Interviewer: What surface of the target does this binder cover?

Designer: A patch of helices, strands and loops, mixing hydrophobic and polar residues, on a polymerase nucleotidyl transferase domain-containing protein from Hyphomicrobiales. The binder is an antibody Fv. All structures and outcomes here are computed predictions, not measurements.

Interviewer: The target sequence is: MRRLAEKQRAQVPVEIQPLIDAIKVRLNPESIWLFGSRARGDNRPDSDWDILVALPDDAKPELLDPLVAWTIKNEIGIPATILSTTSSDLAASWNSKNTIAYDVARGGRRLDV

The starting design is: VH: QVQLQESGPGLVKPSETLSLTCTVSGFSLSDYNSHWVRQAPGKGLEWLGVISSEGNKPYNTPFTSRLTISVDTSKNQFSLKLSSVTAADTAVYYCARQNGITIDHWGQGTLVTVSS VL: EIVLTQSPDFQSVTPKEKVTITCRASQSLLKFLHWYQQKPDQSPKLLIKHASTLHSGIPSRFSGSGSGTDFTLTINSLEAEDAATYYCQQNVGAIYTFGQGTKLEIK

Predicted starting complex, target first:
Amino acid sequence: MRRLAEKQRAQVPVEIQPLIDAIKVRLNPESIWLFGSRARGDNRPDSDWDILVALPDDAKPELLDPLVAWTIKNEIGIPATILSTTSSDLAASWNSKNTIAYDVARGGRRLDV
Amino acid sequence: QVQLQESGPGLVKPSETLSLTCTVSGFSLSDYNSHWVRQAPGKGLEWLGVISSEGNKPYNTPFTSRLTISVDTSKNQFSLKLSSVTAADTAVYYCARQNGITIDHWGQGTLVTVSS
Amino acid sequence: EIVLTQSPDFQSVTPKEKVTITCRASQSLLKFLHWYQQKPDQSPKLLIKHASTLHSGIPSRFSGSGSGTDFTLTINSLEAEDAATYYCQQNVGAIYTFGQGTKLEIK
Repeated sequence: MRRLAEKQRAQVPVEIQPLIDAIKVRLNPESIWLFGSRARGDNRPDSDWDILVALPDDAKPELLDPLVAWTIKNEIGIPATILSTTSSDLAASWNSKNTIAYDVARGGRRLDV
Repeated sequence: QVQLQESGPGLVKPSETLSLTCTVSGFSLSDYNSHWVRQAPGKGLEWLGVISSEGNKPYNTPFTSRLTISVDTSKNQFSLKLSSVTAADTAVYYCARQNGITIDHWGQGTLVTVSS
Repeated sequence: EIVLTQSPDFQSVTPKEKVTITCRASQSLLKFLHWYQQKPDQSPKLLIKHASTLHSGIPSRFSGSGSGTDFTLTINSLEAEDAATYYCQQNVGAIYTFGQGTKLEIK
């Protein structure tokens, strides 16, 4: 229990703090996750930042539009892929192989926000 | 209620610019994202691009150098320009409205033929 | 480049049968996979959004399932009016992609 929570929480990397701040203001998420090569530490210097955003289950459907997340990253100017889901959908897919939720569960890091 | 209608020339010569207008009613373009999709005769749907209500314009990769989508909110119109057309650009062109995360309303489509 | 591959390309079916159409993505979509119906000489029509949510006004015989890379559209008791081409479509990012389509004909 405690070890899982500690391993899932990380400080926001300085390079992406402006992006994470914008996500918090615009989307009001329940959790933000770093995943992919940057979370594993095997990234190239030019790798995108892979970010999963879990919104409250009662969030307005419009906030799940991937174009909203794309707009945020373009306004901030950081090379990132931002995917949005609901907390229920993330939990439901947590152990489903071949899903991003599974990759987040196994190699992702919950950002300390 | 919600309606979208494509208009423009049905015949375009090779190397010229294909230009279409979508006129909308029953909603404001400033509140929704607006899409262009095409379908070559007997083929599947091909997404061209979108203009967001905030003015962002992601285009499908093959079209980034030839495609321009623009909006005139005051006229309830958005438009498509596709430059340097060839016979491969012959298709039915649809304009469409995005609501939430999906396209929920489509125009009737207009056939554009690229031919000498 | 996200590629959507539908199966089958074509199916001839008998009314009242259960029909299953699959869509496989080259990479994970989460649940950003939607289904459209296009009848001959008509515009596409939204059926299923976000993998499994039935669009307003669509008959309950239609259902969608899946997440990640494998998605299914099911028609539980086919009616003659369901003869059409069905497309899956993804927008996990800002770029939309359609599958190649599945044509259903009625025997």

How are residues named?

Designer: Numbering is sequential along each chain. Binder residues are marked heavy or light, and the rest belong to the target.

Interviewer: What does light F32I, in CDR-L1, do to the start?

Designer: It is predicted to be harmful. An aromatic ring becomes a smaller branched side chain, but neither design has a reliable placement on the target, so contacts cannot explain the result.

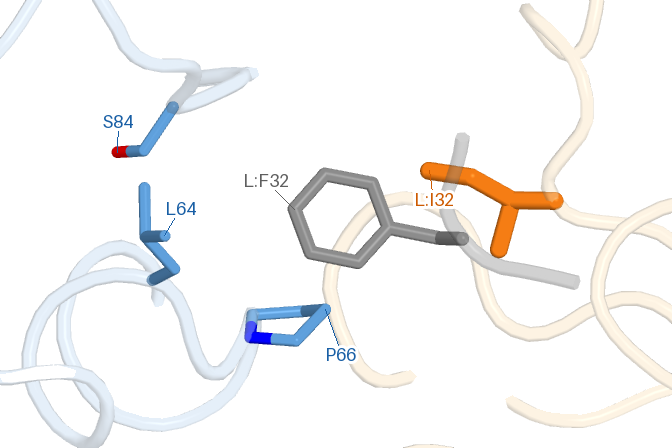
Light F32I beside target L64, P66 and S84, with the old side chain gray, the new one orange and target residues blue. In every panel, a dashed line is a polar contact in that particular model; the text goes by what most predictions agree on, which may be fewer bonds.

Interviewer: What about heavy N33L and N56M with light L30E?

Designer: Predicted binding is reduced. CDR-H1 and CDR-H2 become more hydrophobic and CDR-L1 gains a charge, but the pose remains too uncertain to interpret. The start stays the best design so far.

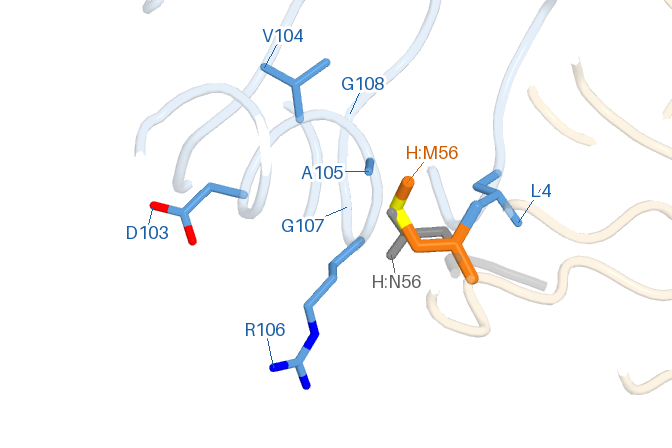
Heavy N56M near target D103, V104 and R106, with the old binder laid onto the new pose.

Interviewer: And heavy I101L with light S28D?

Designer: Predicted binding is greatly improved, and both substitutions carry forward. A defined pose appears. Heavy L101, in CDR-H3, rests against target L64 and D65. Light D28, in CDR-L1, lies against T99 and I100 and hydrogen bonds to the I100 backbone. Aspartate is a good acceptor for backbone amides where a loop enters a helix, which may suit this spot, though neither substitution can take sole credit.

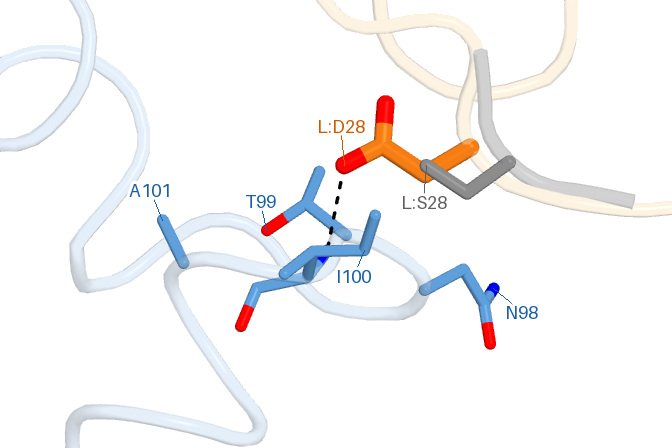
Light S28D beside target N98, T99, I100 and A101.

Interviewer: From there, how do heavy N56T, light D28L and light A94I fare?

Designer: They are predicted to be very harmful. Light L28 stays against the target but cannot make the side-chain hydrogen bond. Heavy T56 contacts W70 instead of T71, and light I94, in CDR-L3, spreads from W70 onto P66 and L67, while heavy P58 loses W70. The added hydrophobic contact apparently does not repay the losses.

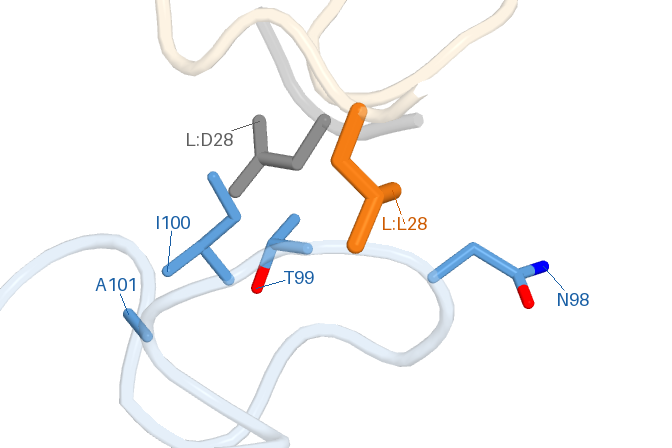
Light D28L beside target N98, T99, I100 and A101.

Interviewer: What happens with heavy K57T and P58L, in CDR-H2?

Designer: The pair reduces predicted binding. Heavy position 57 still grazes target W70, and heavy 58 still sits against L67 and W70, so the contacts offer no clear reason.

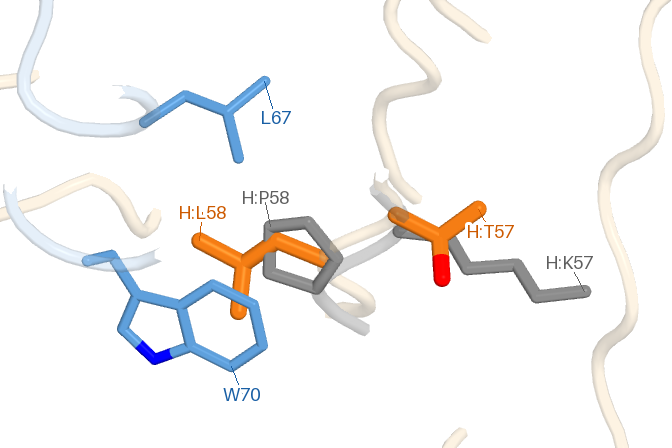
Heavy P58L and K57T beside target L67 and W70.

Interviewer: And light G93I alone?

Designer: It is predicted to be helpful and joins the best design so far. The CDR-L3 glycine only brushes target P66, whereas isoleucine also reaches T81 and L83. These contacts are faint, so the gain could come from filling a little space or from restraining a flexible loop.

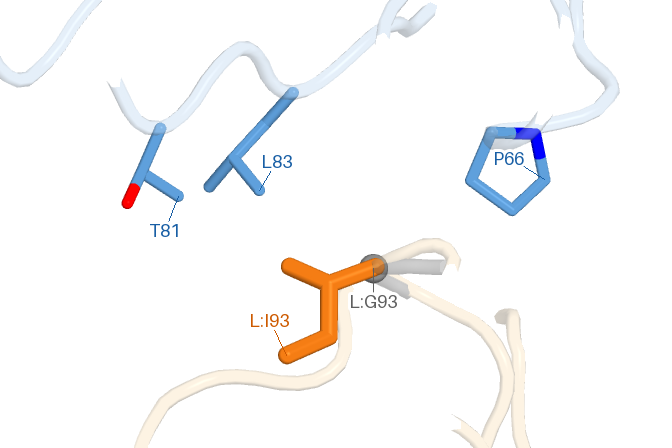
Light G93I beside target P66, T81 and L83.

Interviewer: What about heavy G100D with light I93L?

Designer: Predicted binding is essentially unchanged, and neither is kept. Light L93 settles more firmly on target L83, and heavy N56 gains a hydrogen bond to T71, but heavy D100 loses the glycine's faint contact with D65. The effects may cancel.

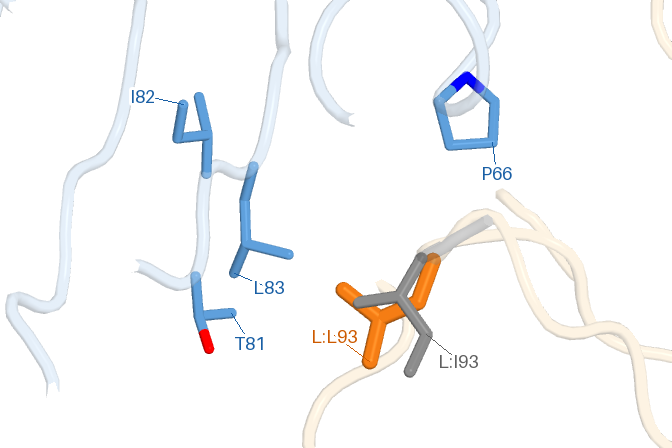
Light I93L beside target P66, T81, I82 and L83.

Interviewer: How does heavy P58L fare alongside light D28R?

Designer: That design is predicted to bind far more weakly. Light R28 has no lasting contact, giving up target T99 and the I100 backbone bond, and heavy L58 keeps W70 but loses L67. The pose shifts, with light Y96 gaining a hydrogen bond to D65 and light A94 leaving P66. A long, positive side chain seems a poor replacement for a short acceptor.

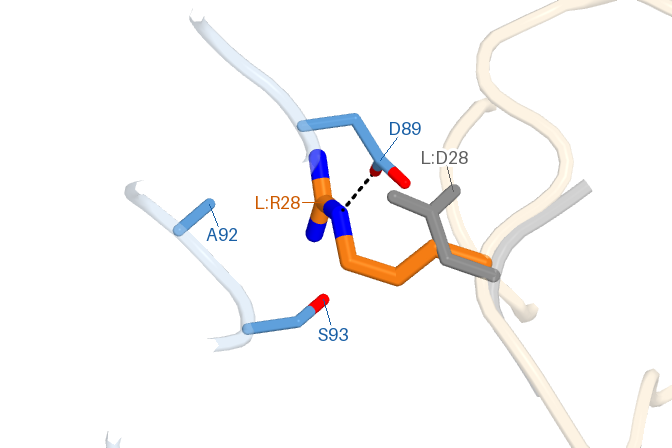
Light D28R near target D89, A92 and S93, with the old binder laid onto the new pose.

Interviewer: And light D28N, L30H and I93E?

Designer: Predicted binding is sharply reduced. Light N28 still meets target T99 and I100 but, despite resembling aspartate, lacks the backbone bond. Light H30 skims T85 and I100 where leucine skims L83, S84 and T85. Light E93 also loses L83, and light A94 loses P66. Both the missing bond and the retreat from hydrophobic L83 could contribute.

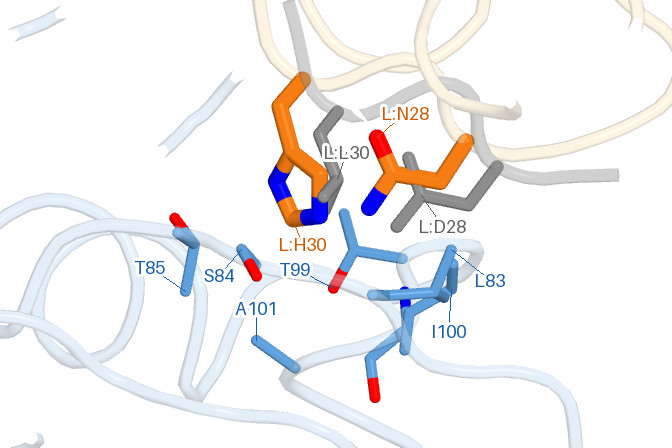
Light D28N and L30H beside target L83, T85, T99 and I100.

Interviewer: What comes of heavy S52T and G100A with light F32L?

Designer: Together they are predicted to be strongly harmful. All three positions keep their marginal contacts: heavy 52 with target L67, heavy 100 with D65 and now E62, and light 32 with L64 and S84. Light A94 loses P66, but other residues gain contact with P61, P66 and L67. The contacts do not explain so large a drop.

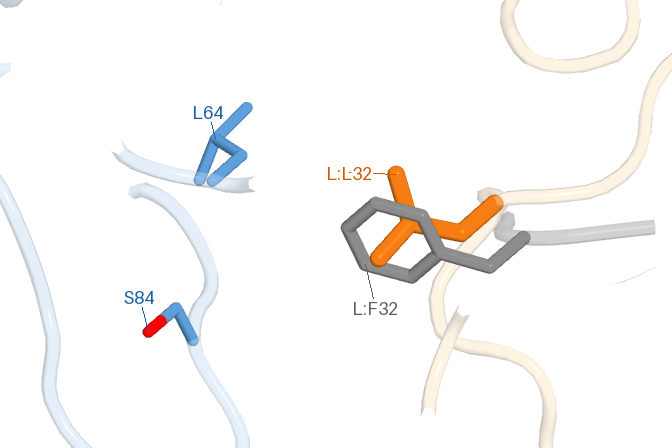
Light F32L beside target L64 and S84.

Interviewer: And heavy P58L with light L30K and N91D?

Designer: Predicted binding is greatly reduced. Beforehand, heavy P58 rests on target L67 and W70, light L30 brushes the L83 strand, and light N91 brushes P66. Afterwards the binder cannot be placed reliably. New charges near hydrophobic residues may be costly, but there is no dependable structure to support that.

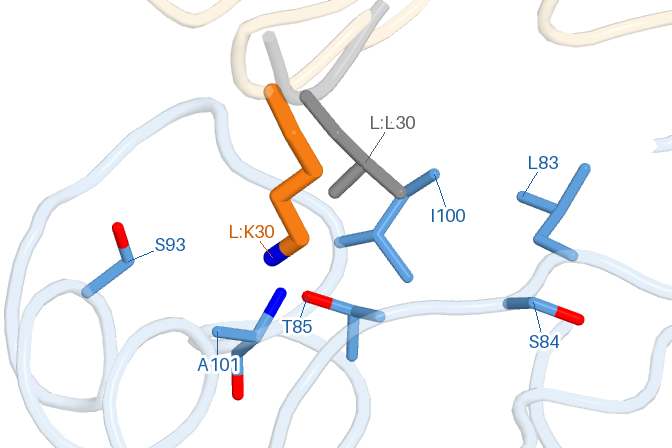
Light L30K near target L83, S84, T85 and I100, with the variant laid onto the earlier design's pose.

Interviewer: What does light N91I do by itself?

Designer: It is predicted to be very harmful. Isoleucine turns a glancing contact with target P66 into a firm one, light A94 gains L67, and light Y96 hydrogen bonds to D65, so the contacts do not account for it. The asparagine may help shape CDR-L3.

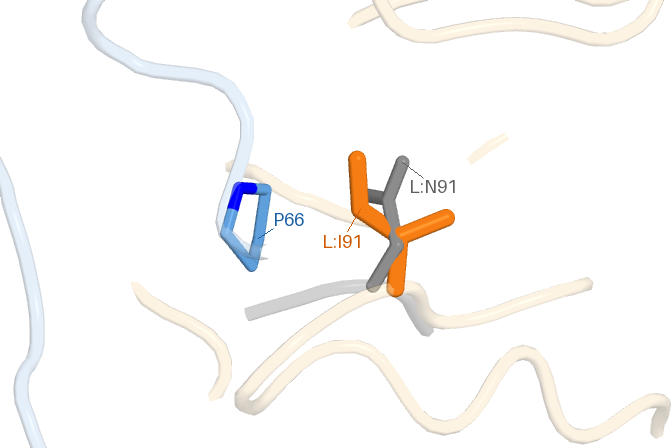
Light N91I beside target P66.

Interviewer: And heavy P58D by itself?

Designer: This substitution greatly reduces predicted binding. Aspartate stays against target W70 and adds a hydrogen bond to it, but loses L67, which heavy V50 picks up. Stripping water from a charge beside these hydrophobic residues probably costs more than the bond returns.

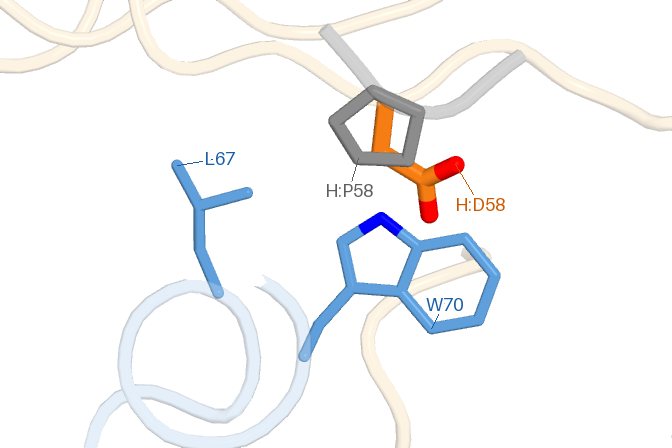
Heavy P58D beside target L67 and W70.

Interviewer: What about heavy P58A with light F32R and I93T?

Designer: Predicted binding is improved, and all three enter the best design so far. Where phenylalanine only grazes target L64 and S84, light R32 hydrogen bonds to both backbones, plausibly because arginine has the reach and donors to bridge their carbonyls. Heavy A58 keeps W70 and gives up L67, while heavy V50 gains L67 and light I95 gains W70. Light T93 stays loosely against P66 and L83. The set comes out ahead despite losing a salt bridge between light K31 and target D89, though each substitution's share is unknown.

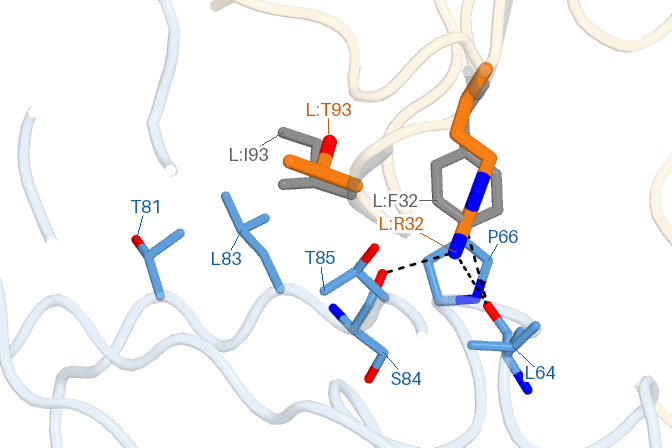
Light F32R and I93T beside target L64, P66, L83 and S84.

Interviewer: How does light R32V compare with that?

Designer: Predicted binding is much reduced. Valine loses both backbone bonds and makes no stable contact with the target. As the only substitution, it gives good evidence that the arginine matters in this design.

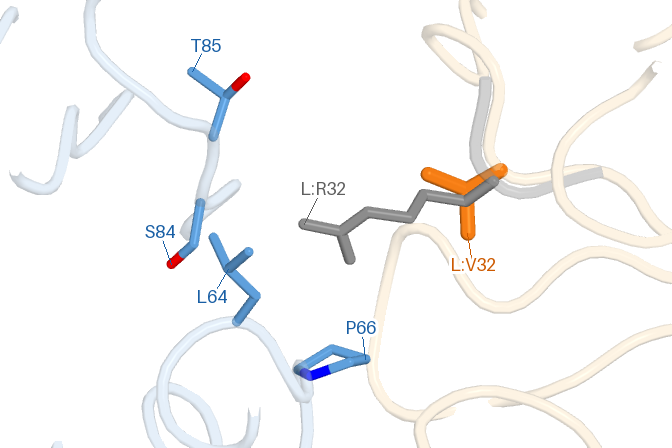
Light R32V beside target L64, P66, S84 and T85.

Interviewer: And heavy N33S with light D28E and L30F?

Designer: The combination is predicted to be harmful. Heavy S33 keeps the hydrogen bond to target D65 and adds E62, and light F30 extends from I100 to F35, T81 and L83. The pose shifts, and heavy S30 and S53 bond to K60 and E62 respectively. However, light E28 comes away from T99 and I100, heavy Q98 and L101 lose D65, and light R32 loses its L64 bond. The new contacts seem worth less than those they displace.

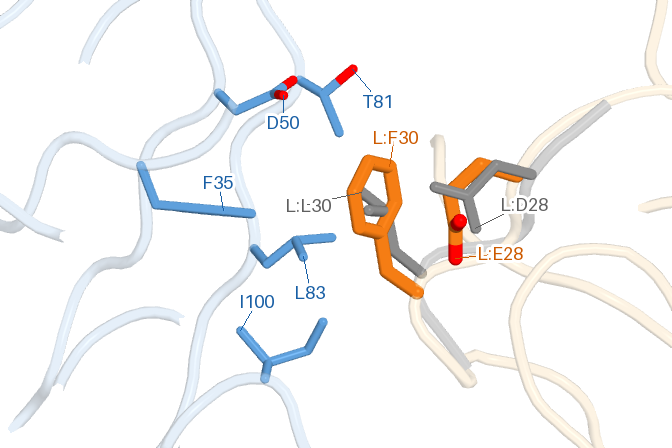
Light L30F and D28E near target F35, T81, L83 and I100, with the old binder laid onto the new pose.

Interviewer: What happens with heavy N33M and L101V plus light D28M?

Designer: Predicted binding is steeply reduced. Heavy M33 lies against target D65 and L67, and light M28 against N98, T99 and I100, but each loses its predecessor's hydrogen bond. The shorter heavy V101 leaves L64 and only just reaches D65. Any of these losses could matter.

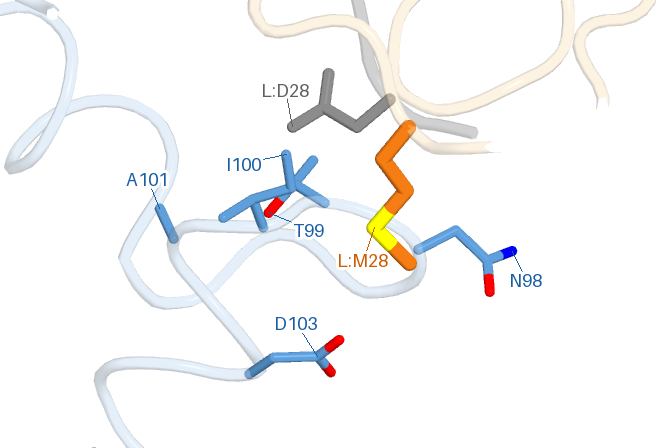
Light D28M beside target N98, T99, I100 and D103.

Interviewer: And light D28S with light R32Y?

Designer: The pair is predicted to be harmful. Light S28 preserves the aspartate's contacts, including the I100 backbone bond. Light Y32 bonds to the S84 backbone but not to L64, while light K31 regains its salt bridge with D89. The missing L64 bond is a plausible cause, though serine may also be a weaker partner than aspartate.

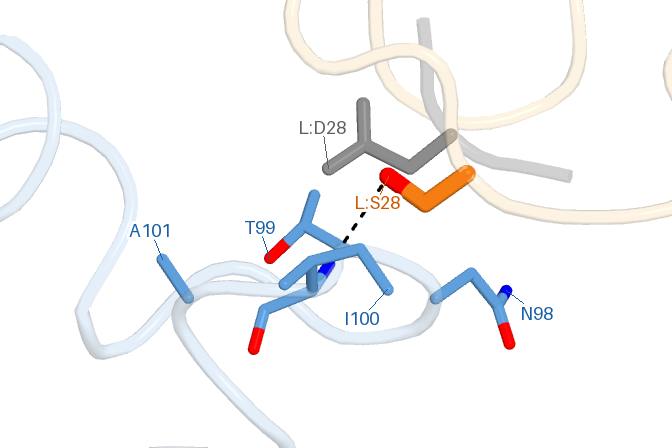
Light D28S beside target N98, T99, I100 and A101.

Interviewer: Which design is best overall?

Designer: The one that differs from the start by heavy P58A and I101L and light S28D, F32R and G93T. Its predicted binding is greatly improved over the start, and its interface is modelled with confidence.

Its sequence is: VH: QVQLQESGPGLVKPSETLSLTCTVSGFSLSDYNSHWVRQAPGKGLEWLGVISSEGNKAYNTPFTSRLTISVDTSKNQFSLKLSSVTAADTAVYYCARQNGLTIDHWGQGTLVTVSS VL: EIVLTQSPDFQSVTPKEKVTITCRASQDLLKRLHWYQQKPDQSPKLLIKHASTLHSGIPSRFSGSGSGTDFTLTINSLEAEDAATYYCQQNVTAIYTFGQGTKLEIK

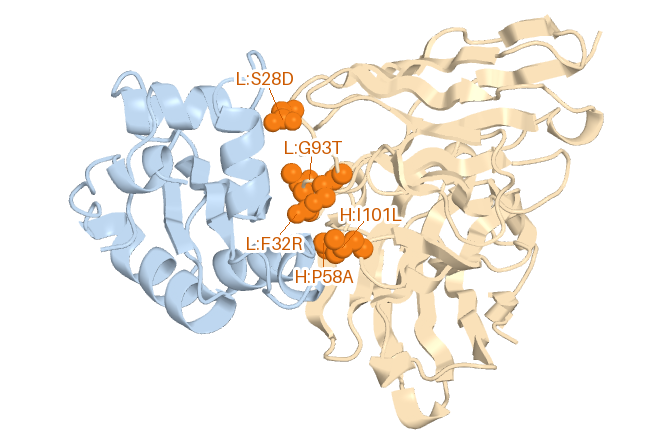
The whole final complex, with the target pale blue, the binder pale orange and side chains that differ from the start as orange spheres.

Interviewer: So what does this target want from a binder?

Designer: The predictions favor hydrogen bonds to its exposed backbone. That means arginine at light 32, bridging L64 and S84, and a short acceptor at light 28 for I100. Aspartate and serine both make that bond, and every design replacing the aspartate fares worse, though always with other substitutions present.

They also favor polar heavy N33 and Q98 bonding to target D65, with leucine at heavy 101 reaching L64. Hydrophobic side chains cover P66, L67 and W70, through heavy V50 and A58 and light A94 and I95. Around them, the heavy K57 backbone bonds to W70, heavy N56 meets T71, and light L30 meets I100. Light 93 appears to suit an uncharged side chain such as isoleucine, leucine or threonine.

Single substitutions argue against aspartate at heavy 58, isoleucine at light 91, and valine or isoleucine at light 32. Combined ones suggest avoiding leucine at heavy 58 and long or hydrophobic residues at light 28. Above all, the predictions favor keeping the backbone hydrogen bonds over adding contacts at their expense.